# Side-chain swaps in a nanobody against a bacterial thioesterase

The target was a bacterial thioesterase.

Target sequence: MISYDFHFKVYYKDVDQMGIVYYTRYFEMFEMARTELLNNIGIKVTDVEKNGIFLPVVSASCDYKKTASFEQELLIKTSISTLPKARLNIEYSVHLKKDLSLIASGITRHGFVDKNGKPNKPPAFLLNILNTFFDKDKETI

Starting nanobody, numbered sequentially: QLQLVESGGGLVQAGGSMRLSCAASRNVRHYMVGWHRQAPGKQRELVAKILSDITVYADSVKGRFTISRDNTKNTVYLQMNSLKVEDTAVYYCAATFEITLRDYWGQGTQVTVSS

Predicted starting complex, target first:
Amino acid sequence: MISYDFHFKVYYKDVDQMGIVYYTRYFEMFEMARTELLNNIGIKVTDVEKNGIFLPVVSASCDYKKTASFEQELLIKTSISTLPKARLNIEYSVHLKKDLSLIASGITRHGFVDKNGKPNKPPAFLLNILNTFFDKDKETI
Amino acid sequence: QLQLVESGGGLVQAGGSMRLSCAASRNVRHYMVGWHRQAPGKQRELVAKILSDITVYADSVKGRFTISRDNTKNTVYLQMNSLKVEDTAVYYCAATFEITLRDYWGQGTQVTVSS
Repeated sequence: MISYDFHFKVYYKDVDQMGIVYYTRYFEMFEMARTELLNNIGIKVTDVEKNGIFLPVVSASCDYKKTASFEQELLIKTSISTLPKARLNIEYSVHLKKDLSLIASGITRHGFVDKNGKPNKPPAFLLNILNTFFDKDKETI
Repeated sequence: QLQLVESGGGLVQAGGSMRLSCAASRNVRHYMVGWHRQAPGKQRELVAKILSDITVYADSVKGRFTISRDNTKNTVYLQMNSLKVEDTAVYYCAATFEITLRDYWGQGTQVTVSS
């Protein structure tokens, strides 16, 4: 499993009239967090696109557990638990840093398509990078 | 299946120190891992938990107990200092993967603090 910790502070632009984070903002947090996860493992989305493969979001979901408000600090744990076949699936958990309470959880599913939108296999270089991290998670005591 | 095995419990004098270990059967760096305890006749309570580099403690143990993680050994520790008789309990290691909400529990280790 591959994971990255993204730190986020809630600002006024993120909250609604009631002072709580508006529900759509979590999807923007997911996008920032997955971009940093991929960068951290040496994958730039623009490099994947230069190889002729695009990663459209084909589905996105978020389950809301608790509210977050202005100036709260959040930990967004972003992970890839499975090697992609037809889809790259990315998982998210959003925690309040103060007490680690779960604020929200989510999943995004990404297709692999060529420039014409035709389904394609994940690029070999992407799979090779991902594989190096999955082998580390098999270590036992 | 994730397995958790606690060790390091035993008898200790009040004011002493002890370190508990929670050995995991696989890497738990992506889990929320915590220590809970249950004293005789009492409800099980959270002692400490860790997710990534963030730690949270029960008020009764702040400043005395430290949770830490060694991902190279798949082990989570509870360092217990300045032990009191009221710290006597069975200590359980627990891990939660927040995406699936699955909980995994060890079988516990006895800690007995004598005066």

All structures and binding changes were computed, not measured, with outcomes reflecting how a predictive model rated each variant's interface.

## Tyrosine in place of Phe97, phenylalanine in place of Ile99

In the binder's CDR3 loop, Phe97 rested on target Met1 and Ile99 on target Glu91. The variant was superior by the score and became the incumbent, the basis for further swaps.

Tyr97 kept the Met1 contact, while Phe99 spread across target strand residues Lys77 to Ser79 and Glu91 to Ser93. Binder Arg29 gained a hydrogen bond to the Met1 backbone, and binder Leu101 met target Leu102. Broader packing may have helped, but neither swap was tested alone here.

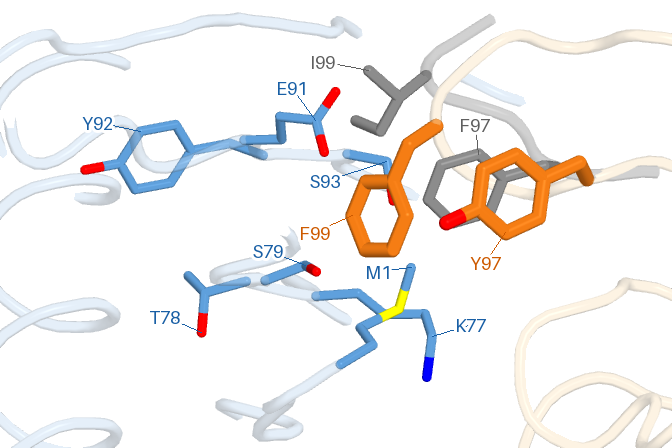
Tyr97 and Phe99 (orange) replace the old side chains (gray) near target Met1, Lys77 and Glu91 (blue). The close-ups each come from a single predicted structure, whose polar contacts are dashed; a bond that most other predictions lack is treated as absent in the text.

## Asparagine in place of His30

His30, in CDR1, touched target Met1 and hydrogen-bonded to target Ser3. Predicted binding was stronger with asparagine, which was carried forward. Both contacts survived, although binder Arg29 lost its salt bridge to target Asp137. The smaller amide may have fitted better, but the contacts did not explain the gain.

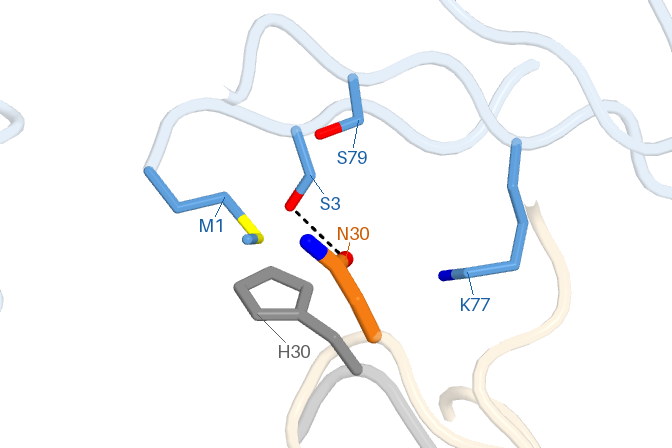
Asparagine in place of His30, with target Met1 and Ser3.

## Phenylalanine in place of Met32, glutamine in place of Phe99

Met32 of CDR1 lay against target Leu100, and binder Phe99 covered the target strands. By the model, this variant was far less likely to bind, and it had no reliable placement. Crowding at position 32 or lost packing at 99 could have been responsible.

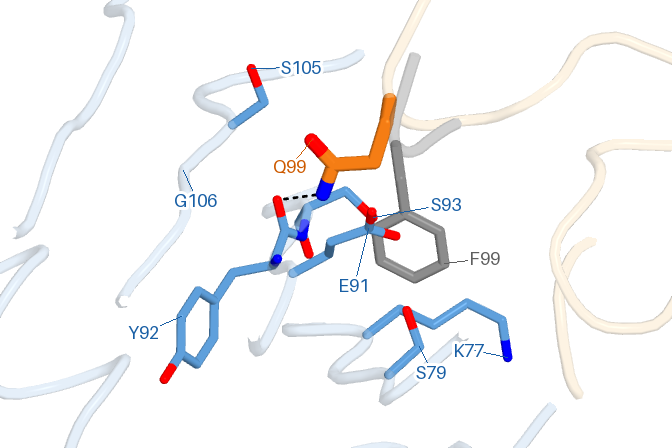
Glutamine in place of Phe99, with target Lys77, Glu91 and Tyr92.

## Tryptophan in place of Tyr97, histidine in place of Glu98

These CDR3 neighbors contacted target Met1 and His95, respectively. The pair of swaps proved inferior by the score. Trp97 still reached Met1, but His98 turned to target Lys77, Ser79 and Ser93, hydrogen-bonding to both serines. Binder Phe99 lost its hold on Lys77 to Ser79, suggesting competition for that surface.

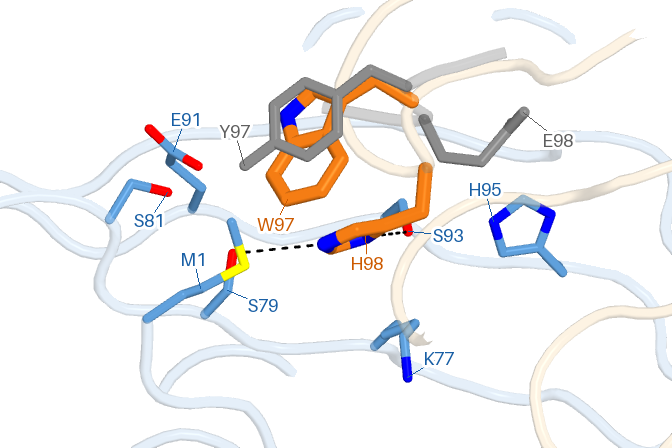
Trp97 and His98 replace tyrosine and glutamate near target Met1, Ser79 and Ser93.

## Tryptophan in place of Leu51, isoleucine in place of Leu101

Leu51 of CDR2 nestled among target Leu75, Lys77, His95 and Leu100, while Leu101 of CDR3 touched target Leu102. Predicted binding became much weaker, and the model settled on no dependable arrangement. Tryptophan may have overfilled the site, though the second swap could have contributed.

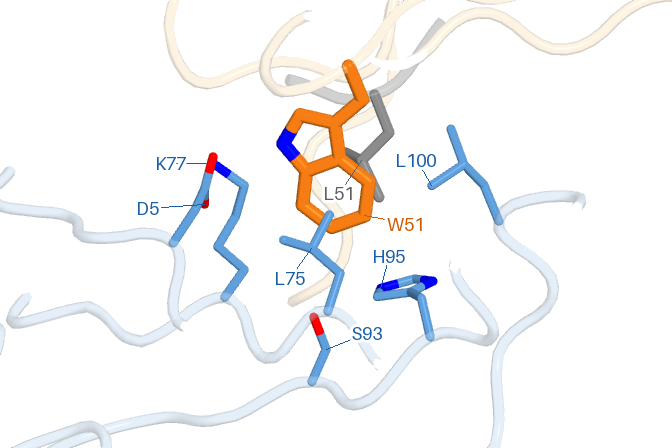
Tryptophan in place of Leu51, with target Leu75, His95 and Leu100.

## Isoleucine in place of Phe99

This swap restored the starting residue where the binder's ring spanned target Lys77 to Ser79 and Glu91 to Ser93. The variant was about level by the score, and the incumbent stayed. Ile99 reached only Glu91 and Tyr92, and binder Leu101 left target Leu102. The ring's wider footprint therefore seemed dispensable.

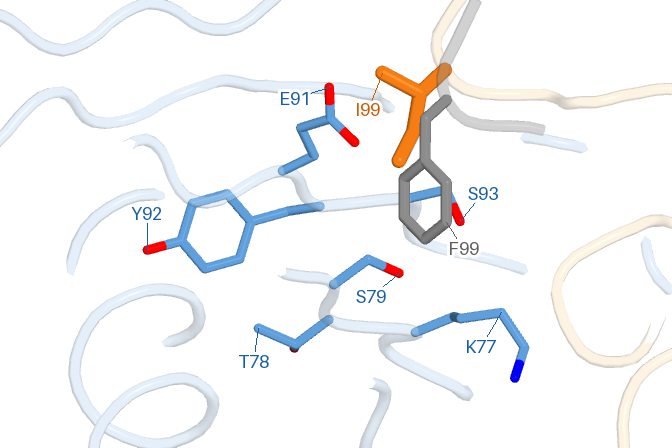
Isoleucine in place of Phe99, with target Glu91 and Tyr92.

## Aspartate in place of Asn30, isoleucine in place of Leu51

Binder Asn30 engaged target Met1 and Ser3, and binder Leu51 sat between target Leu75 and Leu100. The model judged binding far less likely and gave no trustworthy complex. Both swaps preserved size, so the new charge or the altered branching was a plausible cause.

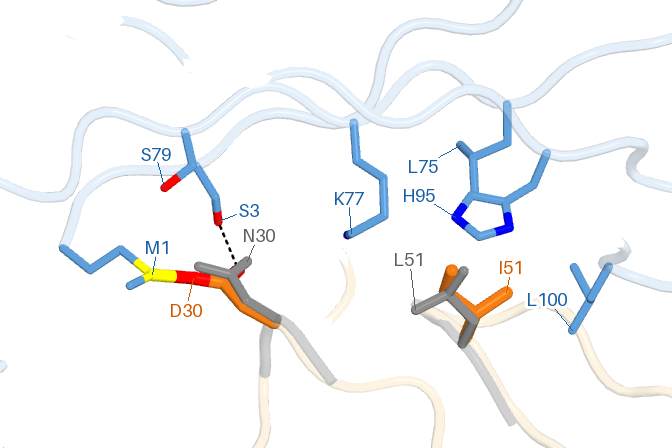
Asp30 and Ile51 replace asparagine and leucine near target Ser3, Leu75 and Leu100.

## Valine in place of Met32

The binder's long, flexible methionine reached target Leu100. With valine, predicted binding was much weaker. Val32 only grazed target His95, and binder Phe99 lost target Lys77 to Ser79, although binder Arg29 regained its salt bridge to target Asp137. The short, branched side chain probably could not fill methionine's space.

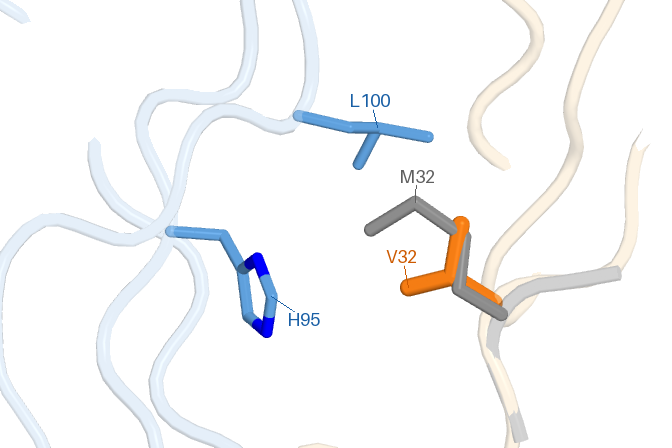
Valine in place of Met32, with target His95 and Leu100.

## Leucine in place of Phe99

The incumbent's ring bridged the target strands around Ser79 and Tyr92. Leucine was inferior by the score. It touched only target Glu91, binder Leu101 lost target Leu102, and binder Arg26 picked up target Glu139. Since isoleucine had been tolerated, shape seemed to matter beyond hydrophobicity.

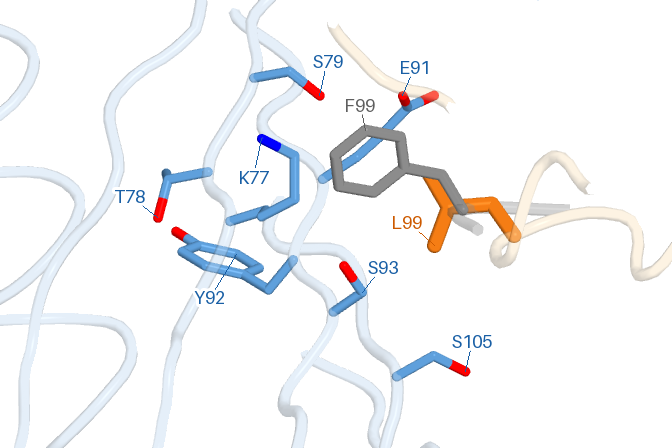
Leucine in place of Phe99, with target Ser79, Glu91 and Tyr92.

## Valine in place of Ile50, isoleucine in place of Tyr97

Ile50 of CDR2 just brushed target Leu100, while binder Tyr97 leaned on target Met1. This variant was less likely to bind, by the model. Val50 remained marginal, and Ile97 made no lasting contact. Binder Ser52 lost its hydrogen bond to target Lys77, and binder Phe99 lost target Lys77 and Thr78. Either swap might have shifted the loops.

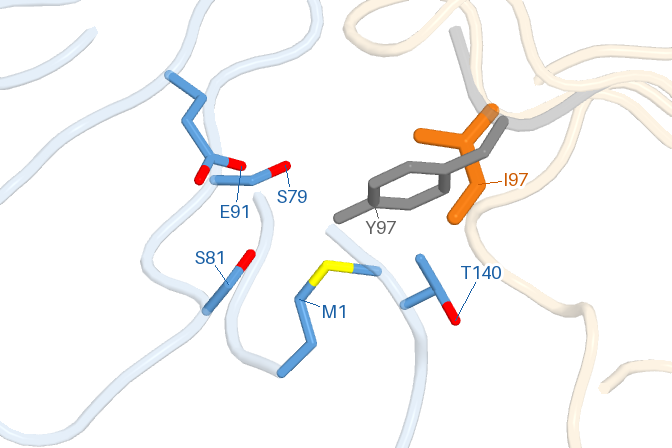
Isoleucine in place of Tyr97, with target Met1, Ser79 and Ser81.

## Phenylalanine in place of Glu98

Binder Glu98 lay against target His95. The swap weakened predicted binding. Phe98 touched target Ser93, His95 and Leu102, while binder Phe99 lost target Thr78. Extra packing apparently did not compensate for removing a carboxylate from this partly polar patch.

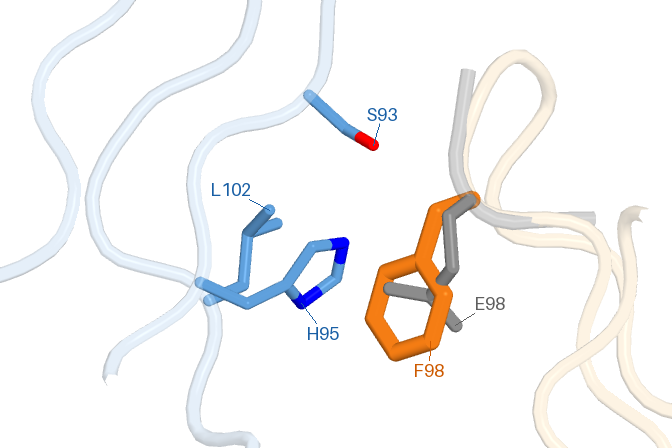
Phenylalanine in place of Glu98, with target Ser93, His95 and Leu102.

## Aspartate in place of Leu51

Binder Leu51 was surrounded by target Leu75, Lys77, His95 and Leu100. By the score, aspartate was far inferior, and the nanobody could not be positioned with confidence. Burying a charge between the target leucines was probably costly, even with a lysine nearby.

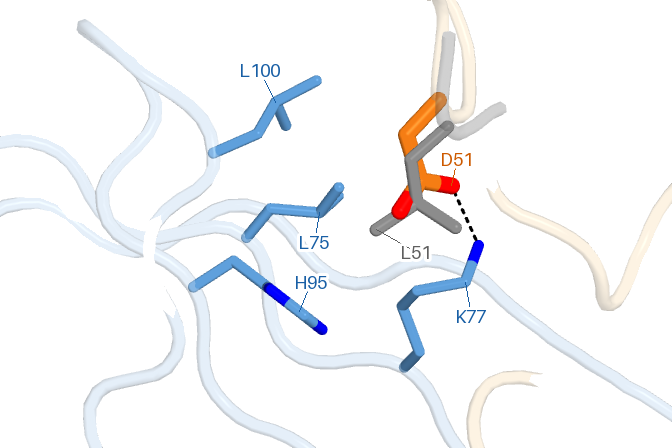
Aspartate in place of Leu51, with target Leu75, Lys77 and Leu100.

## Phenylalanine in place of Lys49, asparagine in place of Phe99

Lys49 of CDR2 hydrogen-bonded to the backbone of target Asp99 and touched target Leu100, while binder Phe99 lay across the strands. Much weaker binding was predicted, with no credible geometry. Removing the lysine's donor group, making binder position 99 polar, or both may have been the cause.

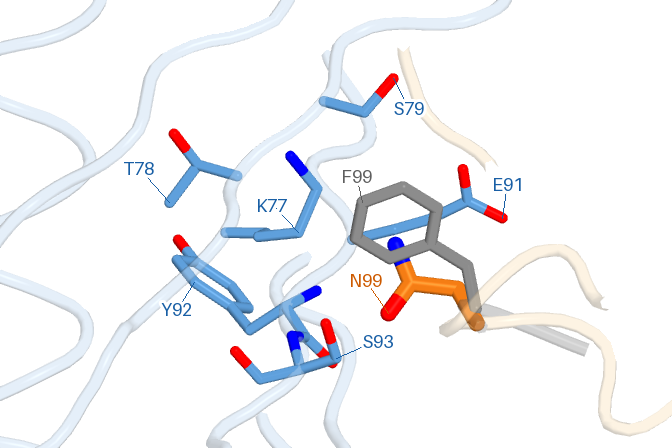
Asparagine in place of Phe99, overlaid on the incumbent's pose, with target Lys77 and Glu91.

## Isoleucine in place of Arg29, glutamine in place of Asp103

Arg29 of CDR1 only skimmed target Ser3 and Lys77, and Asp103 of CDR3 had no consistent target partner. The variant was far superior by the score and became the incumbent.

Ile29 packed against Ser3, and its backbone hydrogen-bonded to Lys77, while Gln103 remained unengaged. Binder Glu98 gained a hydrogen bond to target Ser93, though Tyr97 and Phe99 released target Met1 and Thr78, respectively. Closer seating of CDR1 was a plausible reason, but removing the charge at 103 may also have mattered.

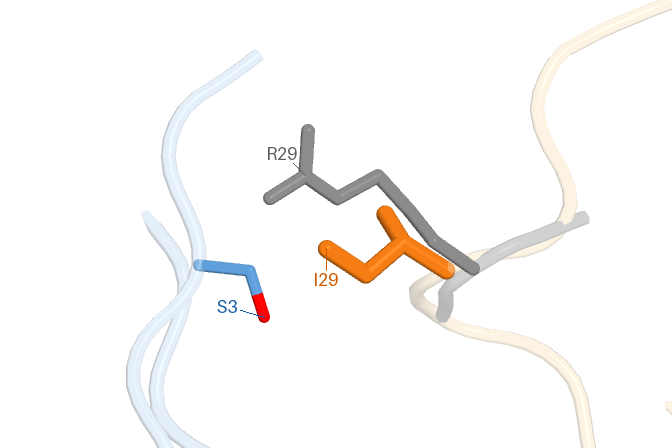
Isoleucine in place of Arg29, with target Ser3.

## Glutamine in place of Asn30, tyrosine in place of Ser52

Binder Asn30 now touched target Met1 and hydrogen-bonded to target Ser3 and Ser79. Ser52 of CDR2 hydrogen-bonded to target Asp5 and Lys77. Binding was far less likely by the model, which left the placement uncertain. Either larger side chain may have disrupted these close polar contacts.

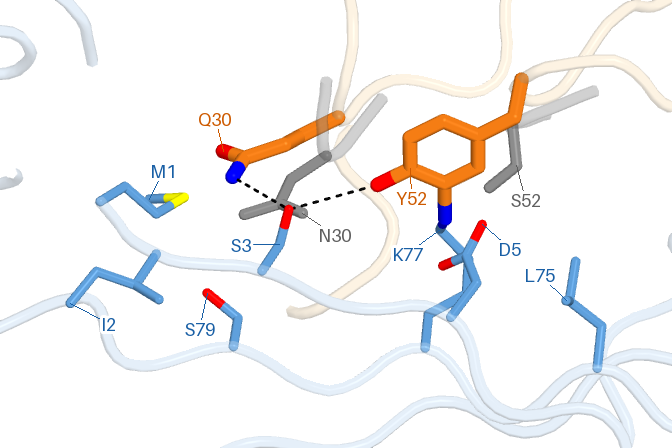
Gln30 and Tyr52 replace asparagine and serine near target Ser3, Asp5 and Lys77.

## The final design and what the predictions favored

The best design carried Ile29, Asn30, Tyr97, Phe99 and Gln103, and its predicted binding was far stronger than that of the starting nanobody.

Final sequence: QLQLVESGGGLVQAGGSMRLSCAASRNVINYMVGWHRQAPGKQRELVAKILSDITVYADSVKGRFTISRDNTKNTVYLQMNSLKVEDTAVYYCAATYEFTLRQYWGQGTQVTVSS

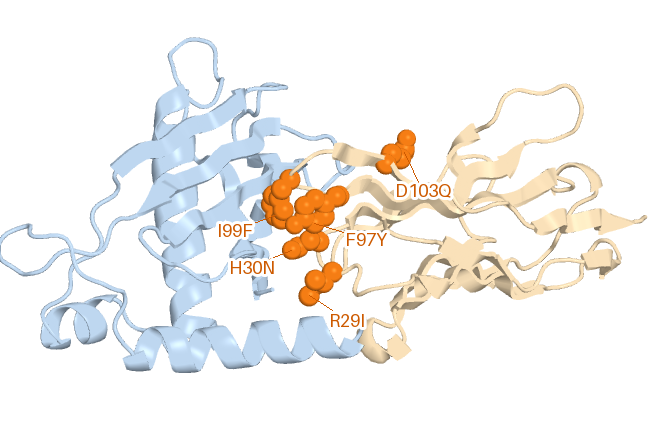
The final complex, with the target pale blue, the binder pale orange and the changed side chains as orange spheres.

The predictions favored a hydrophobic CDR2 patch against target Leu100, formed by Leu51 and the unvaried Ile54 and Val56. Around it, binder Asn30, Lys49, Ser52 and Glu98 supplied hydrogen bonds, with compact polar side chains at 30 and 52. The model also preferred Ile29 paired with Gln103, and phenylalanine or isoleucine at binder position 99. Tyr97 was retained, though its own contribution was never isolated.

Single swaps argued against aspartate at 51, valine in place of Met32, phenylalanine at 98 and leucine at 99. Paired swaps cautioned, less directly, against added bulk at 30, 32, 51 and 52, and against polar amides at 99. Additional contacts alone did not ensure stronger predicted binding.